# Fitting a minibinder to the helices of an AAA family ATPase

The surface covered by this binder was mostly helical, with hydrophobic side chains lying among lysines, arginines and acids. It belonged to an AAA family ATPase from Eubacteriales, and the minibinder facing it had 67 residues in four helices. All structures and binding outcomes here were computed, and none came from an assay.

Target sequence: LDAELNEKVFGQEEAVKQVAEIIKLSKSGLGDESKPIGAFLFVGPSGVGKTELSTQLANTLGIKLLRYDMSEYAESHAVAKLIGSPAGYVGYDDGGVLTNALLQNPHCVLLLDEIEKAHPDIFKTFLQMFDYGMITDNKGRKVDCRNVIIIMTSNAGVEKASRGPIGFNPENAMIDGNAIDDAVKKLFKVEFRNRLTAIIRFNGLTKEMSTLIAKKELASLKMKLIEKGIDASFTDACVDKIAELGTSPEYGARELKRIIDDKLRKMFVGMIINKTAPAVCSVDYVDDEFKVLPVTVPVSVAETASDPEAAKEEIIE

Starting binder: SREEIWARMKELAEGPEELTPEQQEREDALWDALIAGDPDAPERLQEFEDEVEEDDEFFRLLELYQQ

Computed backbone of the complex, before any changes:
Amino acid sequence: LDAELNEKVFGQEEAVKQVAEIIKLSKSGLGDESKPIGAFLFVGPSGVGKTELSTQLANTLGIKLLRYDMSEYAESHAVAKLIGSPAGYVGYDDGGVLTNALLQNPHCVLLLDEIEKAHPDIFKTFLQMFDYGMITDNKGRKVDCRNVIIIMTSNAGVEKASRGPIGFNPENAMIDGNAIDDAVKKLFKVEFRNRLTAIIRFNGLTKEMSTLIAKKELASLKMKLIEKGIDASFTDACVDKIAELGTSPEYGARELKRIIDDKLRKMFVGMIINKTAPAVCSVDYVDDEFKVLPVTVPVSVAETASDPEAAKEEIIE
Amino acid sequence: SREEIWARMKELAEGPEELTPEQQEREDALWDALIAGDPDAPERLQEFEDEVEEDDEFFRLLELYQQ
């Protein structure tokens, strides 16, 4: 299973591993047979293989893919099409598109794109599905979902990494403190998150690739700054933040270069123009911003706590 | 192999892009324009950097690695 999925979906080996492990556990009989095979939330940028992994999973298992775009079901009038109209309303006898499809295909992959855009009433139906392995249609029929693989996708965190302010609060992170974890907590309630089998993270670039690209681009900036009389170094925190910010499936290394230009090159050019650039400095990421800190060799009597604050104020000006 | 590509990329990432003398002169001129406040210099510098990256071994290997 892992090998077949990795042949078709590139660069997402950890996502493939996590999904395959949970499906193997369910098929071995060690999972909870009263619930769906799995309820996954795929998070990451558009175009990185979330839909492709879902499609290839269905193909490899030989079961049908049922796909619904939740942006089409964001408003109350559209909800009835998906889960059925109440009694006494137009369309009651037709039932819901989703519930009818699950009745016809009890073994399937259910793909729900852009789940954060779904109307709240649809979330209630999904919670029932996750908890009890069934949903009740508008006619009171019980729809068995215990053989369904539920995959929900979201681009949560991408807009903040691409458009929002730098330096998300790490205390809100569930696992490693990245922007995606914070966005998931803001968009999805605890009761929803706790019922998921797994939250699967997809990145446009791997962390290792992004770091390597960031190091290469910063080495080029360092050489140019040396030619201008500035011996700059970049802390691990600076490099890690640039790498984190530069994940984009459509722009890759160019997005990382753009970030370095906007956040670092601009600062140094401003300092050169104003003749305030330090001869030796360290670029750090602290307090949700990039800072250029002069490097001075303290005379033998050092004031350990007060000098960093004073140096920061002089540089900022 | 992917492992060989990755190892080579790590080696190339330890240093700056290597420029020909002609490319170095172009980069210097663009940096001078940038410091002089030329409003077109940021875009022209980006275009120059894109040209360099098209022929750079690190970025060619990056494309191969992502296939």

At the start, binder helices 1 and 4 met the target around M209, L212 and I213, and the loop after helix 1 ran past K216 and S220. Helix 2 lay across K224, K228 and V269, while helix 3 faced K257 and R265. Each mutant was made from, and compared with, the best design so far, called the template. Changes always refer to binder residues.

## Helix 4 and nearby contacts

D28N/L62E was predicted to be tolerated, leaving the template in place. On helix 2, N28 traded a salt bridge to target K224 for a hydrogen bond and removed a negative charge near target E227. On helix 4, E62 kept the leucine's contact with target M209 but lost I213. Gains and losses may have cancelled.

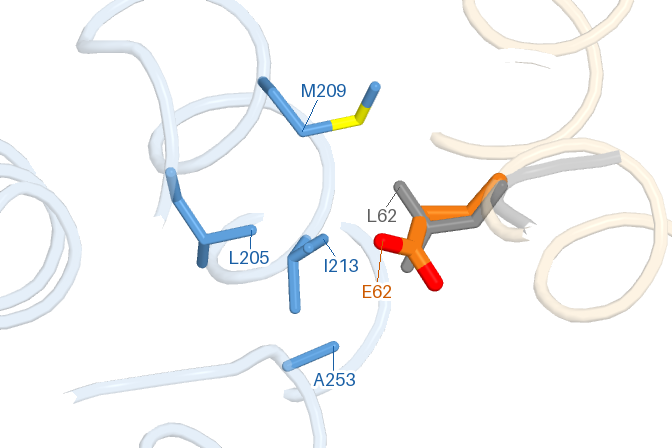
L62E near target M209 and I213, with the old side chain gray, the new one orange and target residues blue. Throughout, dashed lines are the polar contacts of just the one model drawn; the discussion ignores those that don't recur across predictions.

D56N came out behind in the prediction. In the loop before helix 4, the aspartate had only grazed target K216, and the asparagine made no lasting contact. Binder G15 also lost its backbone hydrogen bond to K216. A negative charge near this lysine may have mattered despite the faint contact.

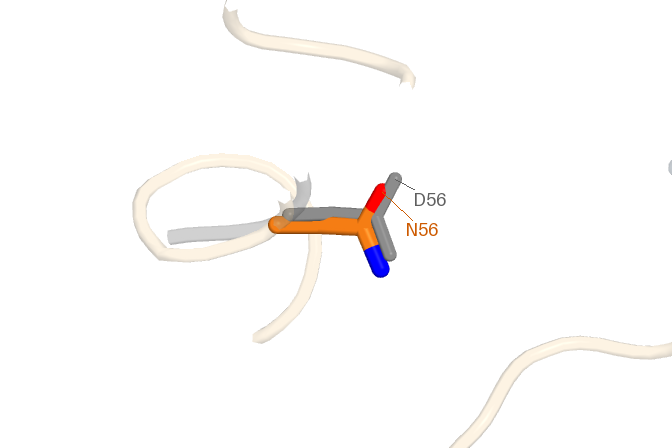
D56N, with no target residue near enough to draw.

L62N was expected to hurt. Like glutamate before it, asparagine still touched target M209 but no longer reached I213. Since the glutamate mutant had held level with a second change present, losing I213 may not be the whole explanation.

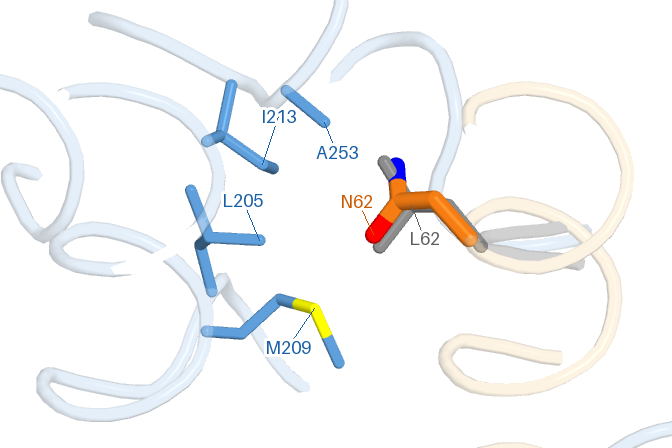
L62N beside target L205, M209, I213 and A253.

## Side chains of helices 1 and 2

M9Y was predicted to be severely damaging. The helix 1 methionine had just brushed target L212, and with tyrosine the binder could not be placed reliably. A rigid ring may have been too bulky where a flexible chain had fitted.

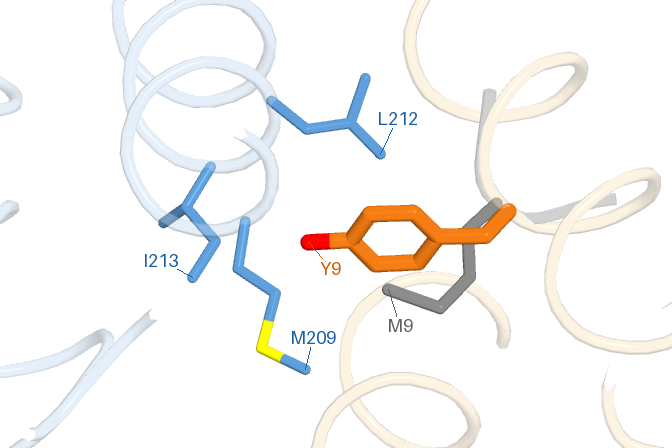
M9Y, laid onto the template's pose, near target M209, L212 and I213.

W31E also fell far behind in the prediction. The helix 2 tryptophan had rested against target L221, K224 and R265, and the mutant had no dependable binding position. Although an acid might seem suited to those basic neighbours, the broad ring probably supplied packing against the leucine and their long hydrocarbon stems that glutamate could not.

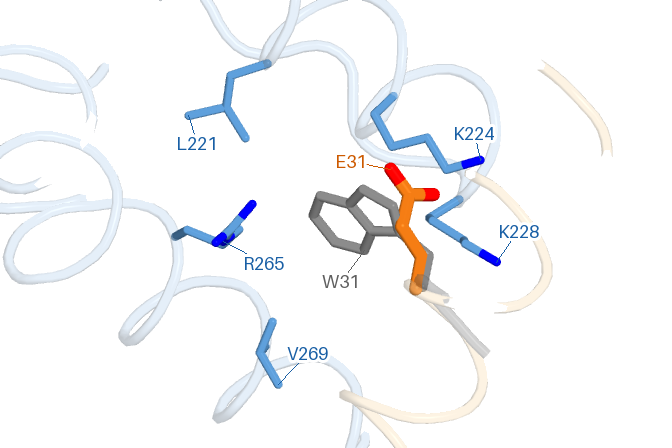
W31E, laid onto the template's pose, among target L221, K224, K228, R265 and V269.

I35M was expected to hurt badly. One turn further along, methionine kept the isoleucine's contacts with target K228 and I272 and added V269. Yet the backbone hydrogen bonds from binder L12 and G15 to target K216 disappeared. The longer side chain may have shifted the whole binder, at a cost far from the change itself.

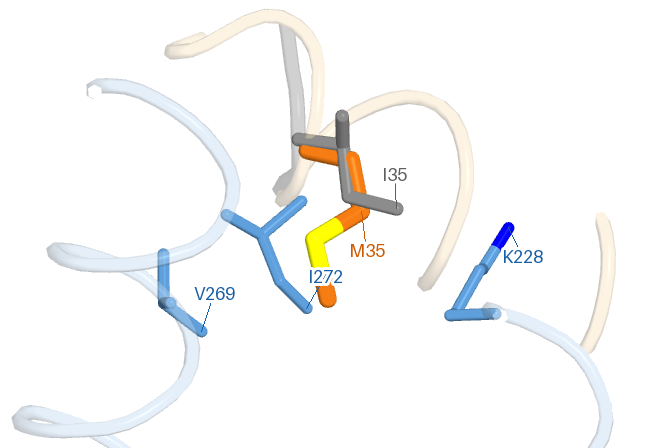
I35M against target K228, V269 and I272.

## Around K216 and the basic patch

With F59N, the binder came out behind in the prediction. The helix 4 phenylalanine had lain against target K216, whereas asparagine had no persistent partner. Binder L12 and G15 again lost their hydrogen bonds to that lysine, and new salt bridges elsewhere did not compensate. The ring may have helped hold K216 in position.

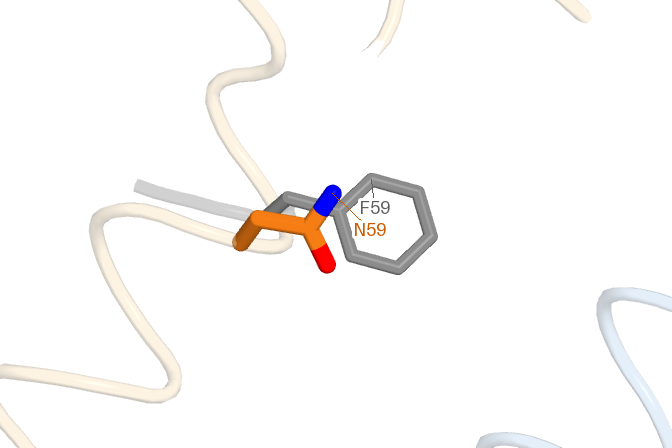
F59N, with no target residue within drawing distance.

E53K/F58A was predicted to be highly damaging. On helix 3, E53 had sat near the like charge of target E217, so lysine might seem a natural fit. On helix 4, however, F58 had covered target L212, I213 and K216, which alanine is too small to span. No reliable complex emerged. Losing the ring is a plausible cause, but neither change was tested alone.

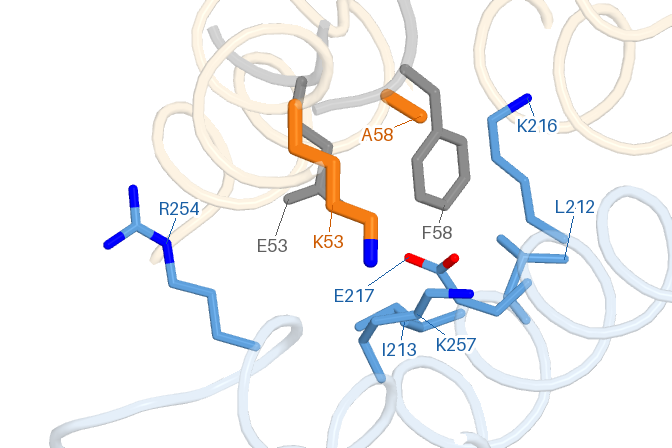
E53K/F58A, laid onto the template's pose, near target L212, I213, K216, E217, R254 and K257.

G15L came out ahead in the prediction and became the template. At the start of the loop after helix 1, leucine kept the glycine's backbone hydrogen bond to target K216. Nearby, binder A13 gained a backbone-to-backbone hydrogen bond with K216, and binder E14 formed a salt bridge with target K215. As the leucine added no contact of its own, it may have worked by steadying a turn that glycine had left flexible.

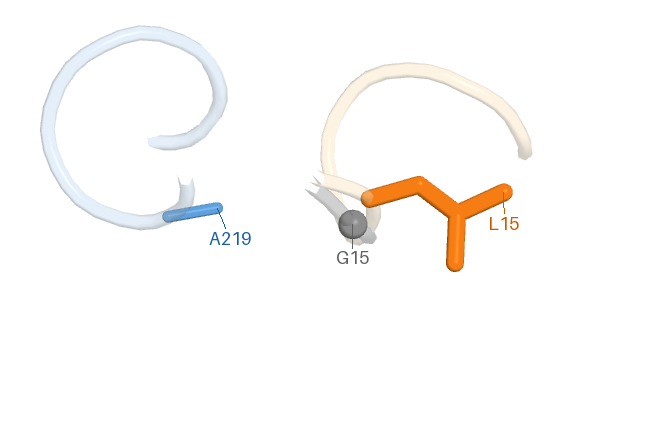
G15L next to target A219.

E49Y/F59M was expected to hurt substantially. The helix 3 glutamate had formed salt bridges with target K257 and R265, though it also lay near D261, and tyrosine kept no stable contact. Methionine at 59 touched target A253 instead of K216, and the hydrogen bonds from binder L12 and A13 to K216 vanished. Either change could have contributed.

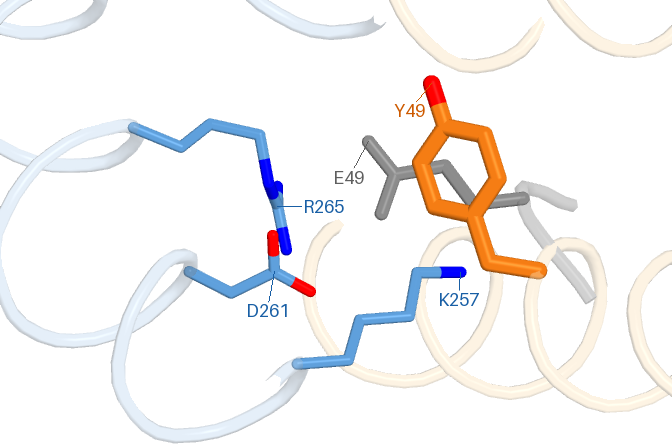
E49Y facing target K257, D261 and R265.

## The first loop and its flanking helices

E17D made no clear difference in the prediction. The shorter acid kept the loop's backbone hydrogen bond to target S220 and exchanged a close approach to target E217 for a salt bridge with K216. Meanwhile, binder E27 lost its salt bridge to target K224, perhaps offsetting the gain.

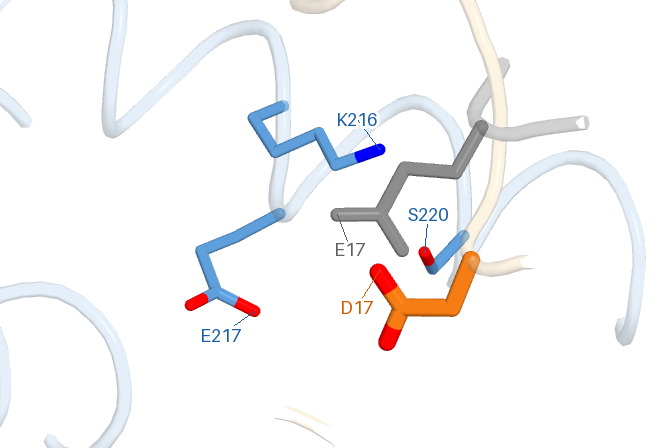
E17D near target K216, E217 and S220.

Q24R was predicted to be tolerated but no better. On helix 2, glutamine had only skimmed target K224 and E227. Arginine formed no lasting contact, even with that acid nearby, suggesting that this position contributed little.

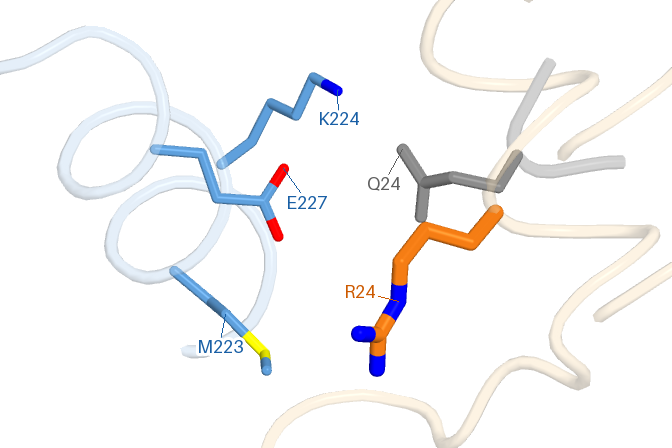
Q24R near target M223, K224 and E227.

For L12I/E47Q, the prediction was essentially unchanged. The leucine in helix 1 had made a backbone hydrogen bond to target K216, while isoleucine only brushed the lysine, and binder E14 gained packing against target K215. Position 47 on helix 3 had no regular target partner before or after.

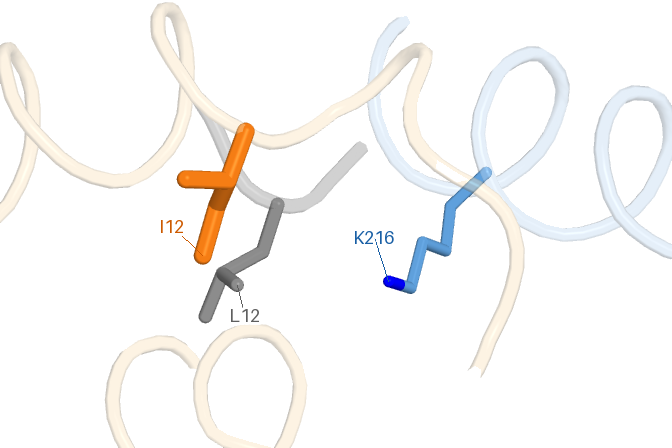
L12I beside target K216.

E17S/E27Q was predicted to be advantageous and replaced the template. In the loop, serine kept the backbone hydrogen bond to target S220 without putting a negative charge beside E217. On helix 2, glutamine still lay against target K224 but gave up the salt bridge. Reduced repulsion may have helped, although E17D had also escaped E217 without benefit, and neither change here can be credited alone.

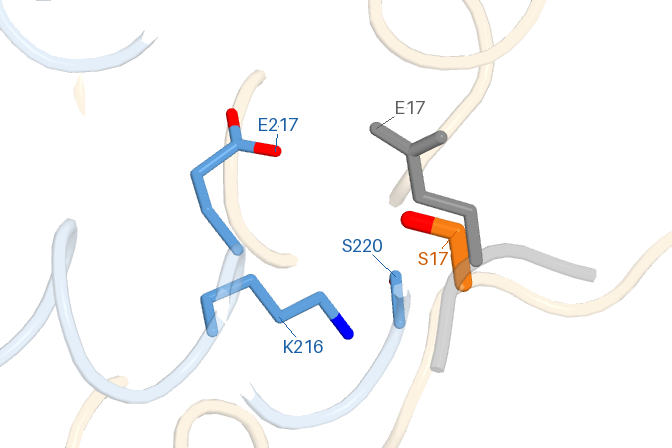
E17S near target K216, E217 and S220.

## Charged partners and neighbours of helices 3, 1 and 4

Q46E came out level with the template in the prediction. On helix 3, a glancing contact with target R258 became a salt bridge, and binder D50 gained one with target K257. Such pairs may repay little more than the cost of shedding water.

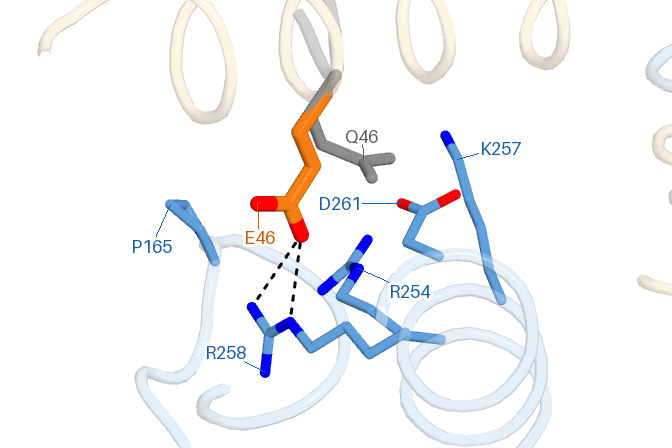
Q46E facing target R254, K257, R258 and D261.

K10E was expected neither to help nor to hurt. Both lysine and glutamate at this helix 1 position leaned on target L212, and binder D50 again paired with target K257. The contact with L212 probably relied on the side chain's hydrocarbon stem more than its charge.

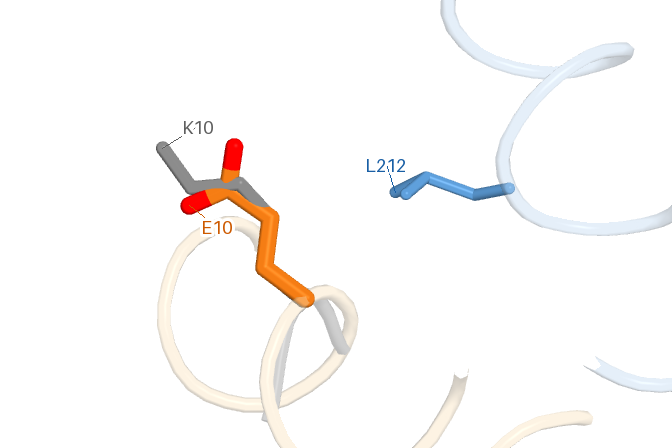
K10E against target L212.

F59E was predicted to be damaging. Glutamate lost the ring's contact with target K216 and ended up near the like charge of E217. Binder E14 lost its salt bridge to target K215, and binder P16 came away from A219 and S220. As with the other replacements at 59, removing the ring appeared to loosen the end of helix 1 and its loop.

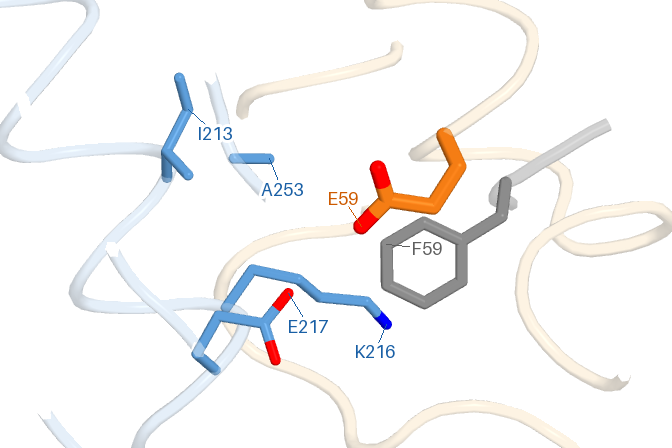
F59E near target I213, K216, E217 and A253.

## What this surface wants

The best design carried G15L/E17S/E27Q. It came out far ahead of the starting binder in the prediction, with a confidently modelled interface.

Final binder: SREEIWARMKELAELPSELTPEQQERQDALWDALIAGDPDAPERLQEFEDEVEEDDEFFRLLELYQQ

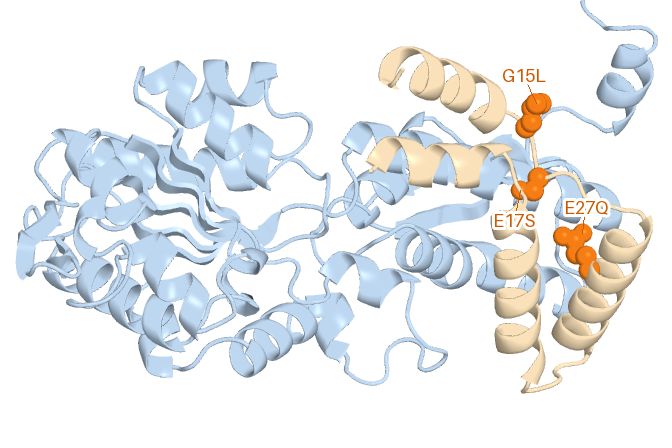
The final complex, with the target pale blue, the binder pale orange and side chains that differ from the start as orange spheres.

The predictions favored large nonpolar side chains over the target's hydrophobic residues and the stems of its basic ones. Binder W31 covered L221, K224, R265 and V269, F59 lay against K216, and I35 met I272. F58 over target L212 and I213, and the acid E49 between target K257 and R265, also looked worth keeping, though both were changed only in double mutants. Binder W6, Y65 and Q66 covered target M209 but went untested.

Target K216 was the hub, contacted by the binder's backbone at 12, 13 and 15, the rings at 58 and 59, and the acid D56. Nearby, the predictions preferred leucine to glycine at binder position 15, and neutral polar residues at 17 and 27 when introduced together. Binder positions 10, 24 and 46 accepted charge changes, but an added salt bridge was no guarantee of improvement.

The predictions argued against tyrosine at 9, methionine at 35, asparagine at 56 or 62, and polar replacements for the rings at 31 and 59.